Recognition of a charged helical face of carbonic anhydrase by a nanobody

The surface covered by this nanobody lay mainly along one helix of a carbonic anhydrase from the Parcubacteria group. It was acidic at one end, basic at the other and partly hydrophobic between, with a little of the neighboring strands alongside. All structures and outcomes were computed rather than measured, so every effect on binding is a prediction.

Target sequence: MSSVSKGHTCEALVLMCIDFRFRENVQENLKAKGIKSYDIMAFPGASLGLSSDSNPAQKPLLNAITISKNLHNIQRVVIVDHEDCGAYGGSSNFVSLDEEKAEHREKMILAARAVKAEVDLPIETWLARLDGTLEAL

Starting nanobody sequence: QVQLVESGGGLVQPGGRLRLSCAASGFTNDYYLVQWYRQSPGTERELVAAIFIRRGRTDYGDSVKGRFTISRDNAKTTVYLEMNSLKPEDTATYYCSAATVPDDYWGRGTQVTVSS

A model of the two together, with the target as the first chain:
């Protein structure tokens, strides 16, 4: 059991889905990419919470990102959607993986623009695959 | 580099029509979101319309629904904004933008003036 540092800074804020199947693989993939400390938000569909100003979740999520920047001096925002997401109706809702990825990509573009309007930080968008990998979208 | 050139702006009477064009060069794929924004002096930019180049999905700001139509050509290099039933409050500089993650690109704008 590791002690907790008194430091109040971390590299990123990560927004991911609530889907329990992906948590550990996302953490391991982010660590392998050099993102070892980060704030975390979990929301159904991840990017889906940020992709429209008509979604009541957008403002609270954007506010949390601003707080993370101001208090923890994060250097980037990382949005991680995942394959077979229930908020998207699951993989069976799409005729192909390419179409599933296209839907996620569209929502992530909208989400990234919403974040850029709120904070001037680099944004990464990833799709967590069922095979355990993280794919850039 | 993506470059965007708007055209088609001008002076038009209330109730009139205009068609704006956004000519894009340098797209490396079809994963771009193309949007039209507008801005009057002293105001914030307002989203007017959006189209996803690959799938053709569109969206519109509330103030222009039913009056404006966004579309793209078959080559997916020109995006149009068809503006009908124009009102004085539509007077603004209209900007085309193209976005992916992480990149945003903006045109220089074209002026639309709706006045008698």
């Amino acid at each position: 059991m590791s002690s907790v540092s008194k430091g109040h800074t971390c590299e990123a804020l990560v927004l991911m889905c609530i889907d329990f199947r992906f948590r550990e693989n996302v953490q391991e993939n982010l660590k392998a990419k050099g993102i070892k400390s980060y704030d975390i938000m979990a929301f159904p569909g991840a990017s889906l919470g940020l992709s429209s100003d008509s979604n009541p979740a957008q403002k609270p999520l954007l506010n949390a990102i601003t707080i993370s920047k101001n208090l923890h001096n994060i250097q980037r925002v990382v949005i991680v959607d995942h394959e077979d997401c229930g908020a998207y109706g699951g993989s069976s809702n799409f005729v192909s993986l390419d179409e599933e990825k296209a839907e996620h990509r569209e929502k992530m573009i909208l989400a990234a623009r919403a974040v850029k309007a709120e904070v001037d930080l680099p944004i990464e968008t990833w799709l967590a695959r069922l095979d355990g990998t993280l794919e850039a979208l | 580099q993506v470059q965007l050139v708007e055209s088609g702006g001008g002076l038009v009477q209330p109730g009139g029509r205009l068609r704006l064009s956004c000519a894009a060069s340098g797209f490396t794929n079809d994963y771009y979101l193309v949007q039209w924004y507008r801005q009057s002096p002293g105001t914030e930019r307002e989203l007017v319309a959006a189209i996803f180049i690959r799938r053709g999905r569109t969206d519109y700001g509330d103030s222009v629904k039913g009056r404006f139509t966004i579309s793209r050509d078959n080559a997916k290099t020109t995006v149009y904004l068809e503006m009908n039933s124009l009102k004085p409050e539509d007077t603004a500089t209209y900007y085309c933008s193209a976005a992916t993650v992480p990149d945003d690109y903006w045109g220089r704008g074209t002026q639309v003036t709706v006045s008698s």

Numbering runs sequentially along each chain and follows no antibody convention. In the starting model, the binder's CDR2 faced the target's acidic E99, E103 and E106, while CDR1 and CDR3 reached R105, I109 and R113. Every change was made in the binder, and each variant was compared with the template, the best design up to that point.

Variant 1. Y31F/S97Q ranked far lower than the starting template, and its placement on the target was uncertain. Y31 in CDR1 had rested against the target's R105, whereas S97 in CDR3 had no consistent partner. Phenylalanine kept the ring but removed its hydroxyl, and glutamine required more room than serine. Either change could have been responsible.

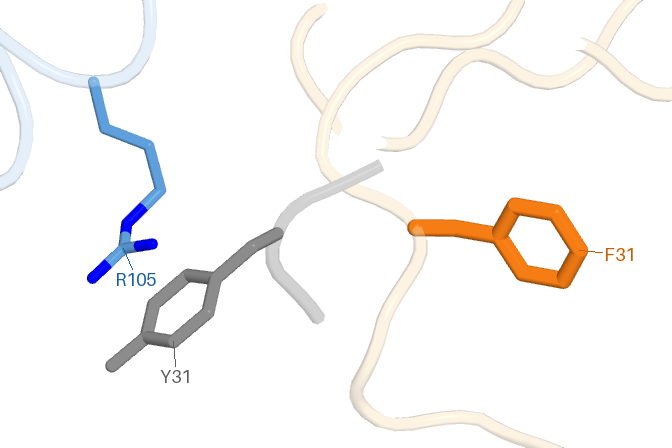
Y31F near the target's R105, overlaid on the template's pose, with the old side chain gray, the new one orange and target residues blue. These views use one predicted model apiece and draw its polar contacts as dashes; the text follows the consensus of the predictions, so the two can differ.

Variant 2. F52Y/V101N ranked far lower and could not be positioned reliably. F52 in CDR2 had lain against the target's E106 and L110, and V101 in CDR3 against I109 and T125. Both changes brought polar groups into largely nonpolar contacts, where shedding water is costly unless a hydrogen bond compensates.

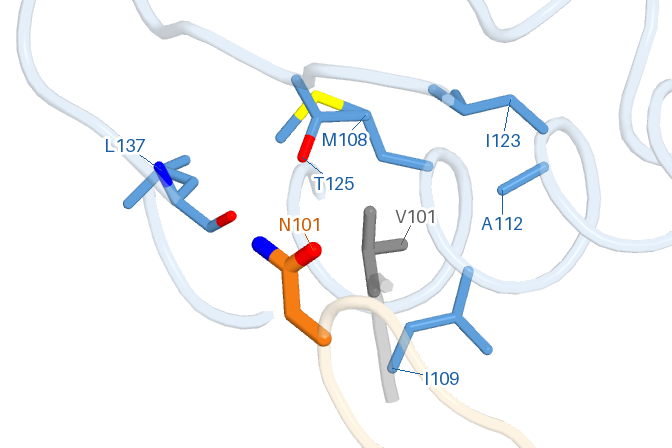
V101N overlaid on the template's pose, among the target's M108, I109, A112, I123, T125 and L137.

Variant 3. The single change D104E ranked far lower, leaving the binding mode unresolved. D104 in CDR3 had formed a salt bridge with the target's R113. Glutamate preserved the charge but added a methylene group, which suggested that the reach and flexibility of the acid mattered as well as its sign.

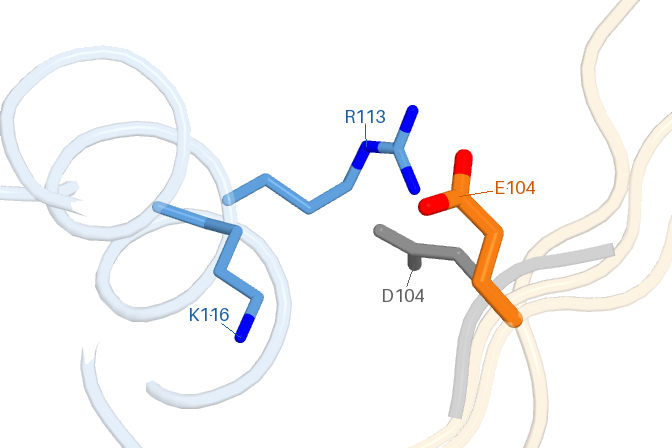
D104E beside the target's R113 and K116.

Variant 4. With R55K/D103P, the design ranked far lower and had no dependable orientation. R55 in CDR2 had paired with the target's E99, E103 and E106 while also lying against A102. Lysine's compact ammonium group is less able to span several carboxylates than arginine's broad guanidinium. The binder's D103 had no regular target contact, but proline there might have distorted CDR3.

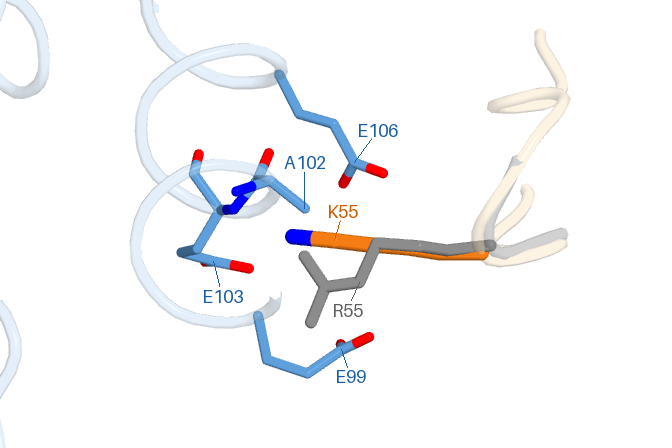
R55K overlaid on the template's pose, facing the target's E99, A102, E103 and E106.

Variant 5. F52M/R55N also ranked far lower, with no well-defined complex. Methionine replaced the rigid ring over the target's E106 and L110 with a flexible chain. Asparagine, short and neutral, could not reproduce the salt bridges of R55. The two effects could not be separated.

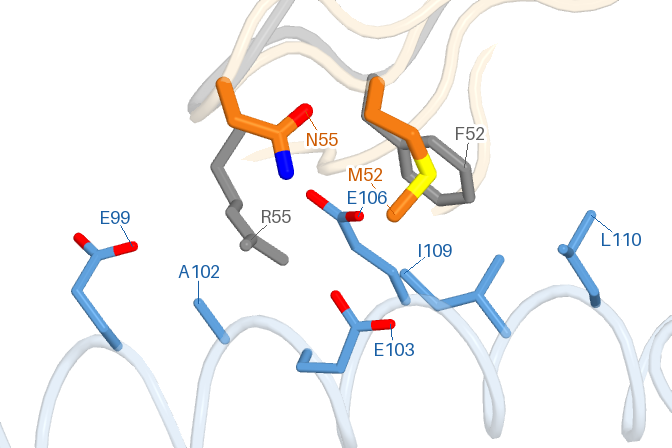
F52M/R55N overlaid on the template's pose, near the target's E99, E103, E106, I109 and L110.

Variant 6. F52Y/D103G ranked far lower, and the model did not settle on a placement. Tyrosine again added a hydroxyl to the ring adjoining the target's L110. Glycine removed a side chain that had no lasting partner on the target, although it may have loosened the backbone next to the binder's D104.

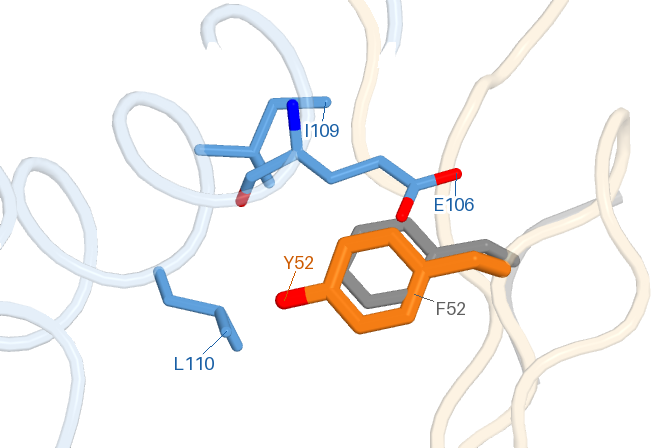
F52Y overlaid on the template's pose, beside the target's E106, I109 and L110.

Variant 7. R55Y/V101I ranked far lower, its position in doubt. Tyrosine withdrew the positive charge that had faced the target's glutamates. Isoleucine kept the hydrophobic character of V101 but added bulk against the target's I109 and T125. Whether isoleucine alone would have fitted remained unknown.

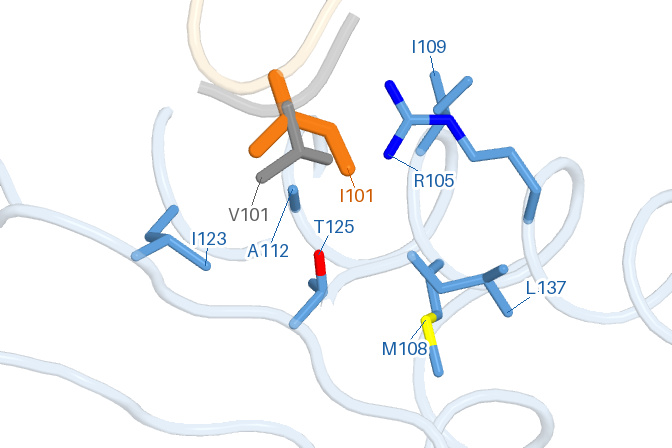
V101I surrounded by the target's M108, I109, A112, I123, T125 and L137.

Variant 8. The pair F52Y/R57S ranked far lower and yielded no credible arrangement. R57 in CDR2 had formed salt bridges with the target's E103 and E106, despite lying near the positively charged K107. Serine gave up both the attraction and the possible repulsion, while the ring at position 52 again became more polar.

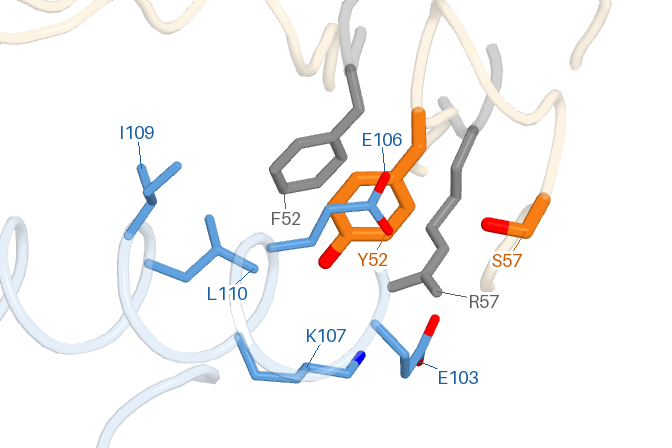
F52Y/R57S with the target's E103, E106, K107, I109 and L110.

Variant 9. L33K/R55L ranked far lower, again without a trustworthy placement. L33 in CDR1 had made a hydrophobic contact with the target's I109. The changes put a charge against that nonpolar side chain and a hydrocarbon among the glutamates formerly held by R55, plausibly a mismatch at both sites.

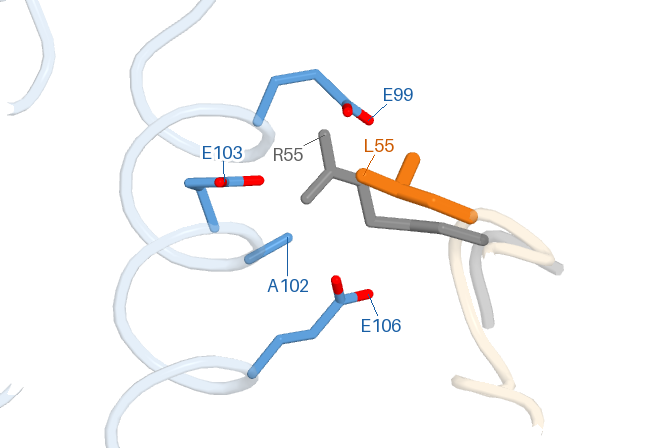
R55L overlaid on the template's pose, near the target's E99, A102, E103 and E106.

Variant 10. R57K/D104E ranked far lower, and no orientation could be assigned with confidence. Both changes kept the charge but altered the geometry of salt bridges, from R57 to the target's E103 and E106 and from D104 to its R113. Because D104E alone had done similar harm, little could be concluded about lysine at position 57.

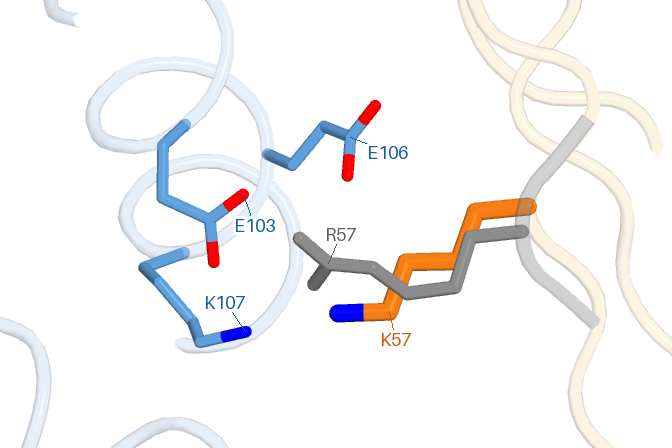
R57K next to the target's E103, E106 and K107.

Variant 11. N29D/P102T ranked higher and became the template. Position 29 in CDR1 made no persistent target contact before or after. In CDR3, P102 had grazed the target's I123, whereas T102 grazed K116. The neighboring V101 gained a contact with the target's M108 and a backbone hydrogen bond to K116, although R55 lost its salt bridge with E106. Removing proline's constraint may have let the loop settle against the helix, but a contribution from N29D could not be excluded.

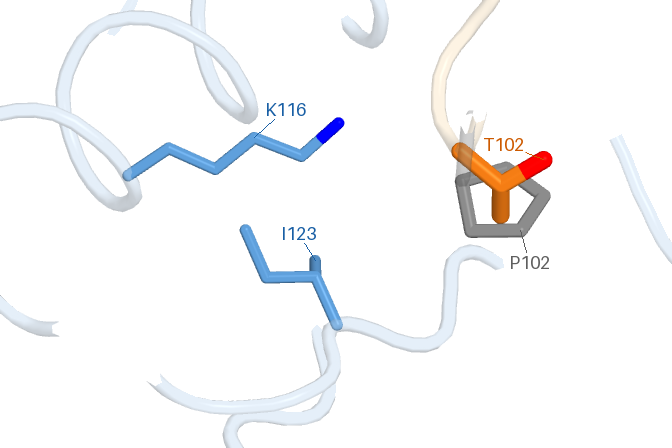
P102T between the target's K116 and I123.

Variant 12. R54L ranked higher and was carried forward. In the template, R54 in CDR2 had formed a salt bridge with the target's E99 and lain against A102; leucine only brushed A102. Elsewhere, R55 regained its bridge to E106, Y31 formed a hydrogen bond with R105, and V101 met A112. One interpretation was that removing a positive charge next to R55 allowed a better overall fit, worth more than the lost ion pair.

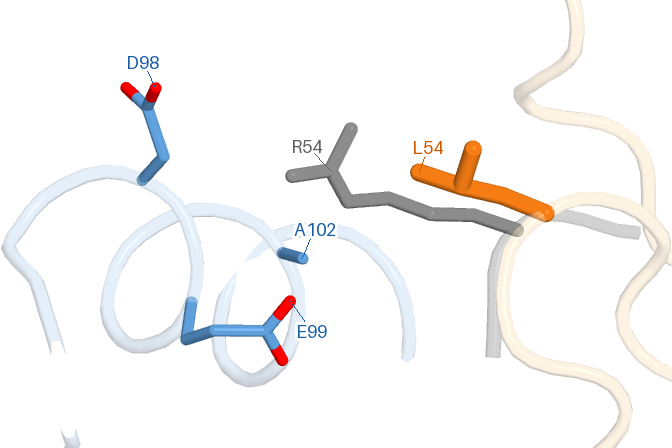
R54L near the target's D98, E99 and A102.

Variant 13. Y31H/T102S ranked higher, and both changes entered the template. H31 still lay against the target's R105 but lacked tyrosine's hydrogen bond. S102 kept a backbone hydrogen bond to K116 that T102 had made in the preceding model. The binder's S97 gained a hydrogen bond to R113, and D104 added a salt bridge with K116. In exchange, framework Y37 lost its hydrogen bond to R113, A99 of the binder left that residue, and R55 lay less closely against E106. The smaller side chains may have permitted better polar pairing at the basic end, though neither could be credited alone.

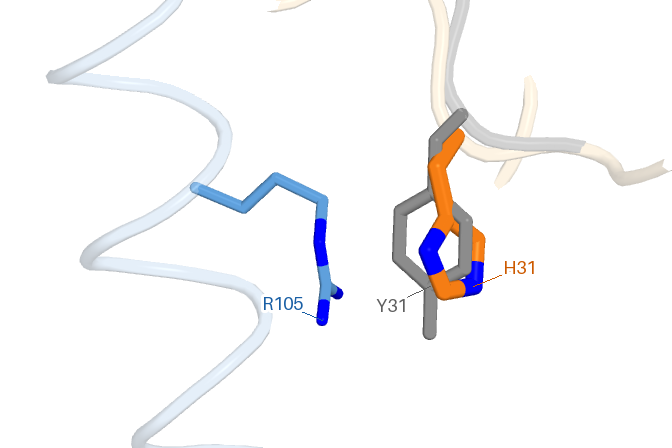
Y31H against the target's R105.

Variant 14. S102P/D104E ranked lower than the template. Proline lost the backbone hydrogen bond to the target's K116 and only skimmed K116 and I123. E104 lay along R113 and kept that salt bridge, but not the one with K116. New contacts from the binder's A99 to R113 and from V101 to A112 did not compensate. The weakened hold on K116 was a likely cause, and the result was consistent with the earlier preference for aspartate.

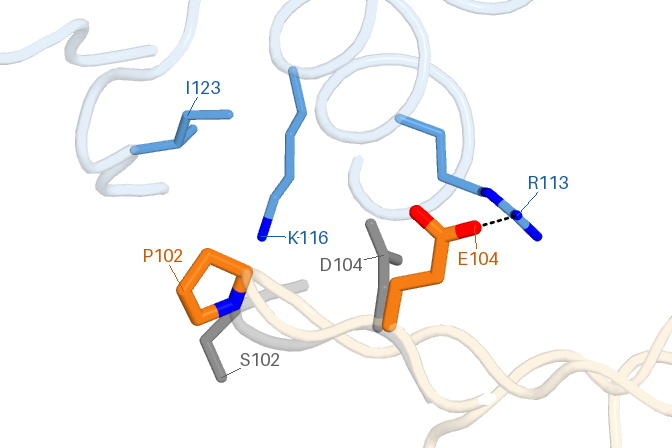
S102P/D104E beside the target's R113, K116 and I123.

Variant 15. On its own, F52Y ranked lower. F52 had covered the target's E106, I109 and L110, whereas tyrosine retained only E106. The hydroxyl apparently drew the ring away from the hydrophobic patch. This may have contributed to the earlier losses involving F52Y, although those were larger and involved other changes on a different template.

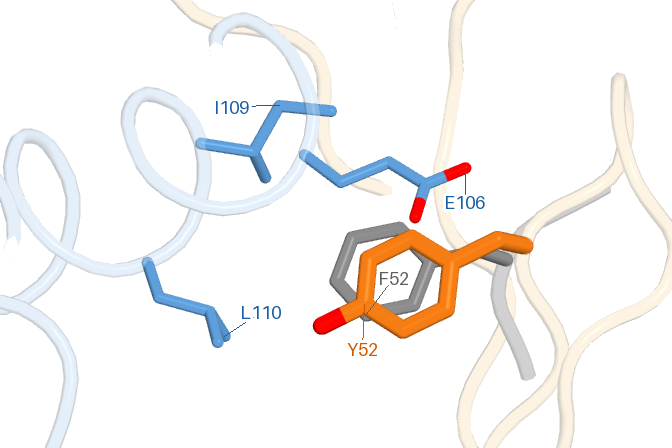
F52Y with the target's E106, I109 and L110.

Variant 16. R55K/R57A ranked far lower. R55 had bridged the target's E99, E103 and E106; lysine paired only with E103 and rested against E106. A57 scarcely reached E106, forfeiting the salt bridge of R57. Relief from the nearby K107 evidently did not offset the depleted ionic network.

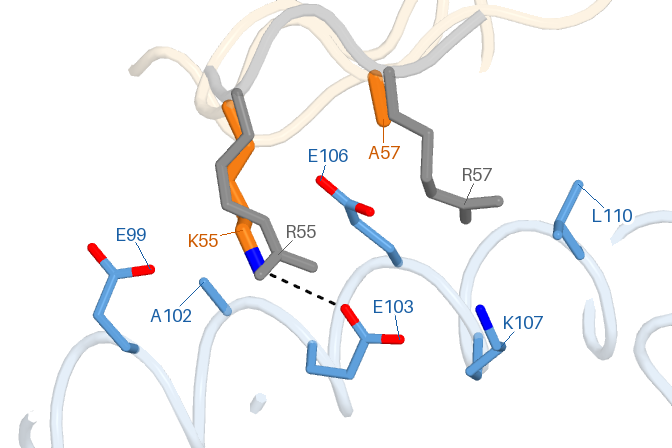
R55K/R57A facing the target's E99, A102, E103, E106, K107 and L110.

The best design overall was variant 13, which carried N29D/Y31H/R54L/P102S relative to the start. It ranked far higher than the starting nanobody, and its interface was modeled with confidence.

Final nanobody sequence: QVQLVESGGGLVQPGGRLRLSCAASGFTDDHYLVQWYRQSPGTERELVAAIFILRGRTDYGDSVKGRFTISRDNAKTTVYLEMNSLKPEDTATYYCSAATVSDDYWGRGTQVTVSS

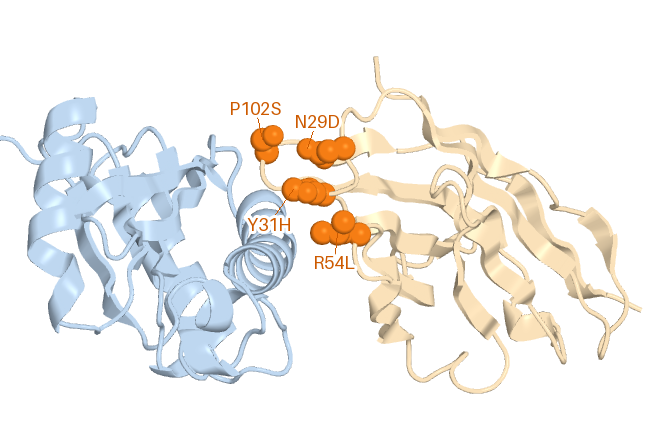
The final complex, with the target pale blue, the binder pale orange and the side chains that differ from the start shown as orange spheres.

The predictions favored a binder that matched each zone of the helix. At the acidic end, they favored arginine at binder position 55, spanning the target's E99, E103 and E106, and at position 57, facing E106, although these positions were only ever changed together with another. Leucine was preferred to a further arginine at position 54. In the middle, the binder's L33, F52 and V101 supplied nonpolar cover for the target's M108, I109 and L110, while H31 lay against R105. At the basic end, the short acid D104 paired with the target's R113 and K116, the binder's Q35 and S97 hydrogen-bonded to R113, and the backbone of the small S102 engaged K116.

The clearest changes to avoid were tyrosine at position 52 and glutamate at position 104, each unfavorable alone. Paired changes also argued against proline at position 102, polar or charged residues at positions 33 and 101, and replacing R55 or R57. Throughout, the predicted fit depended on side-chain length and shape as well as charge.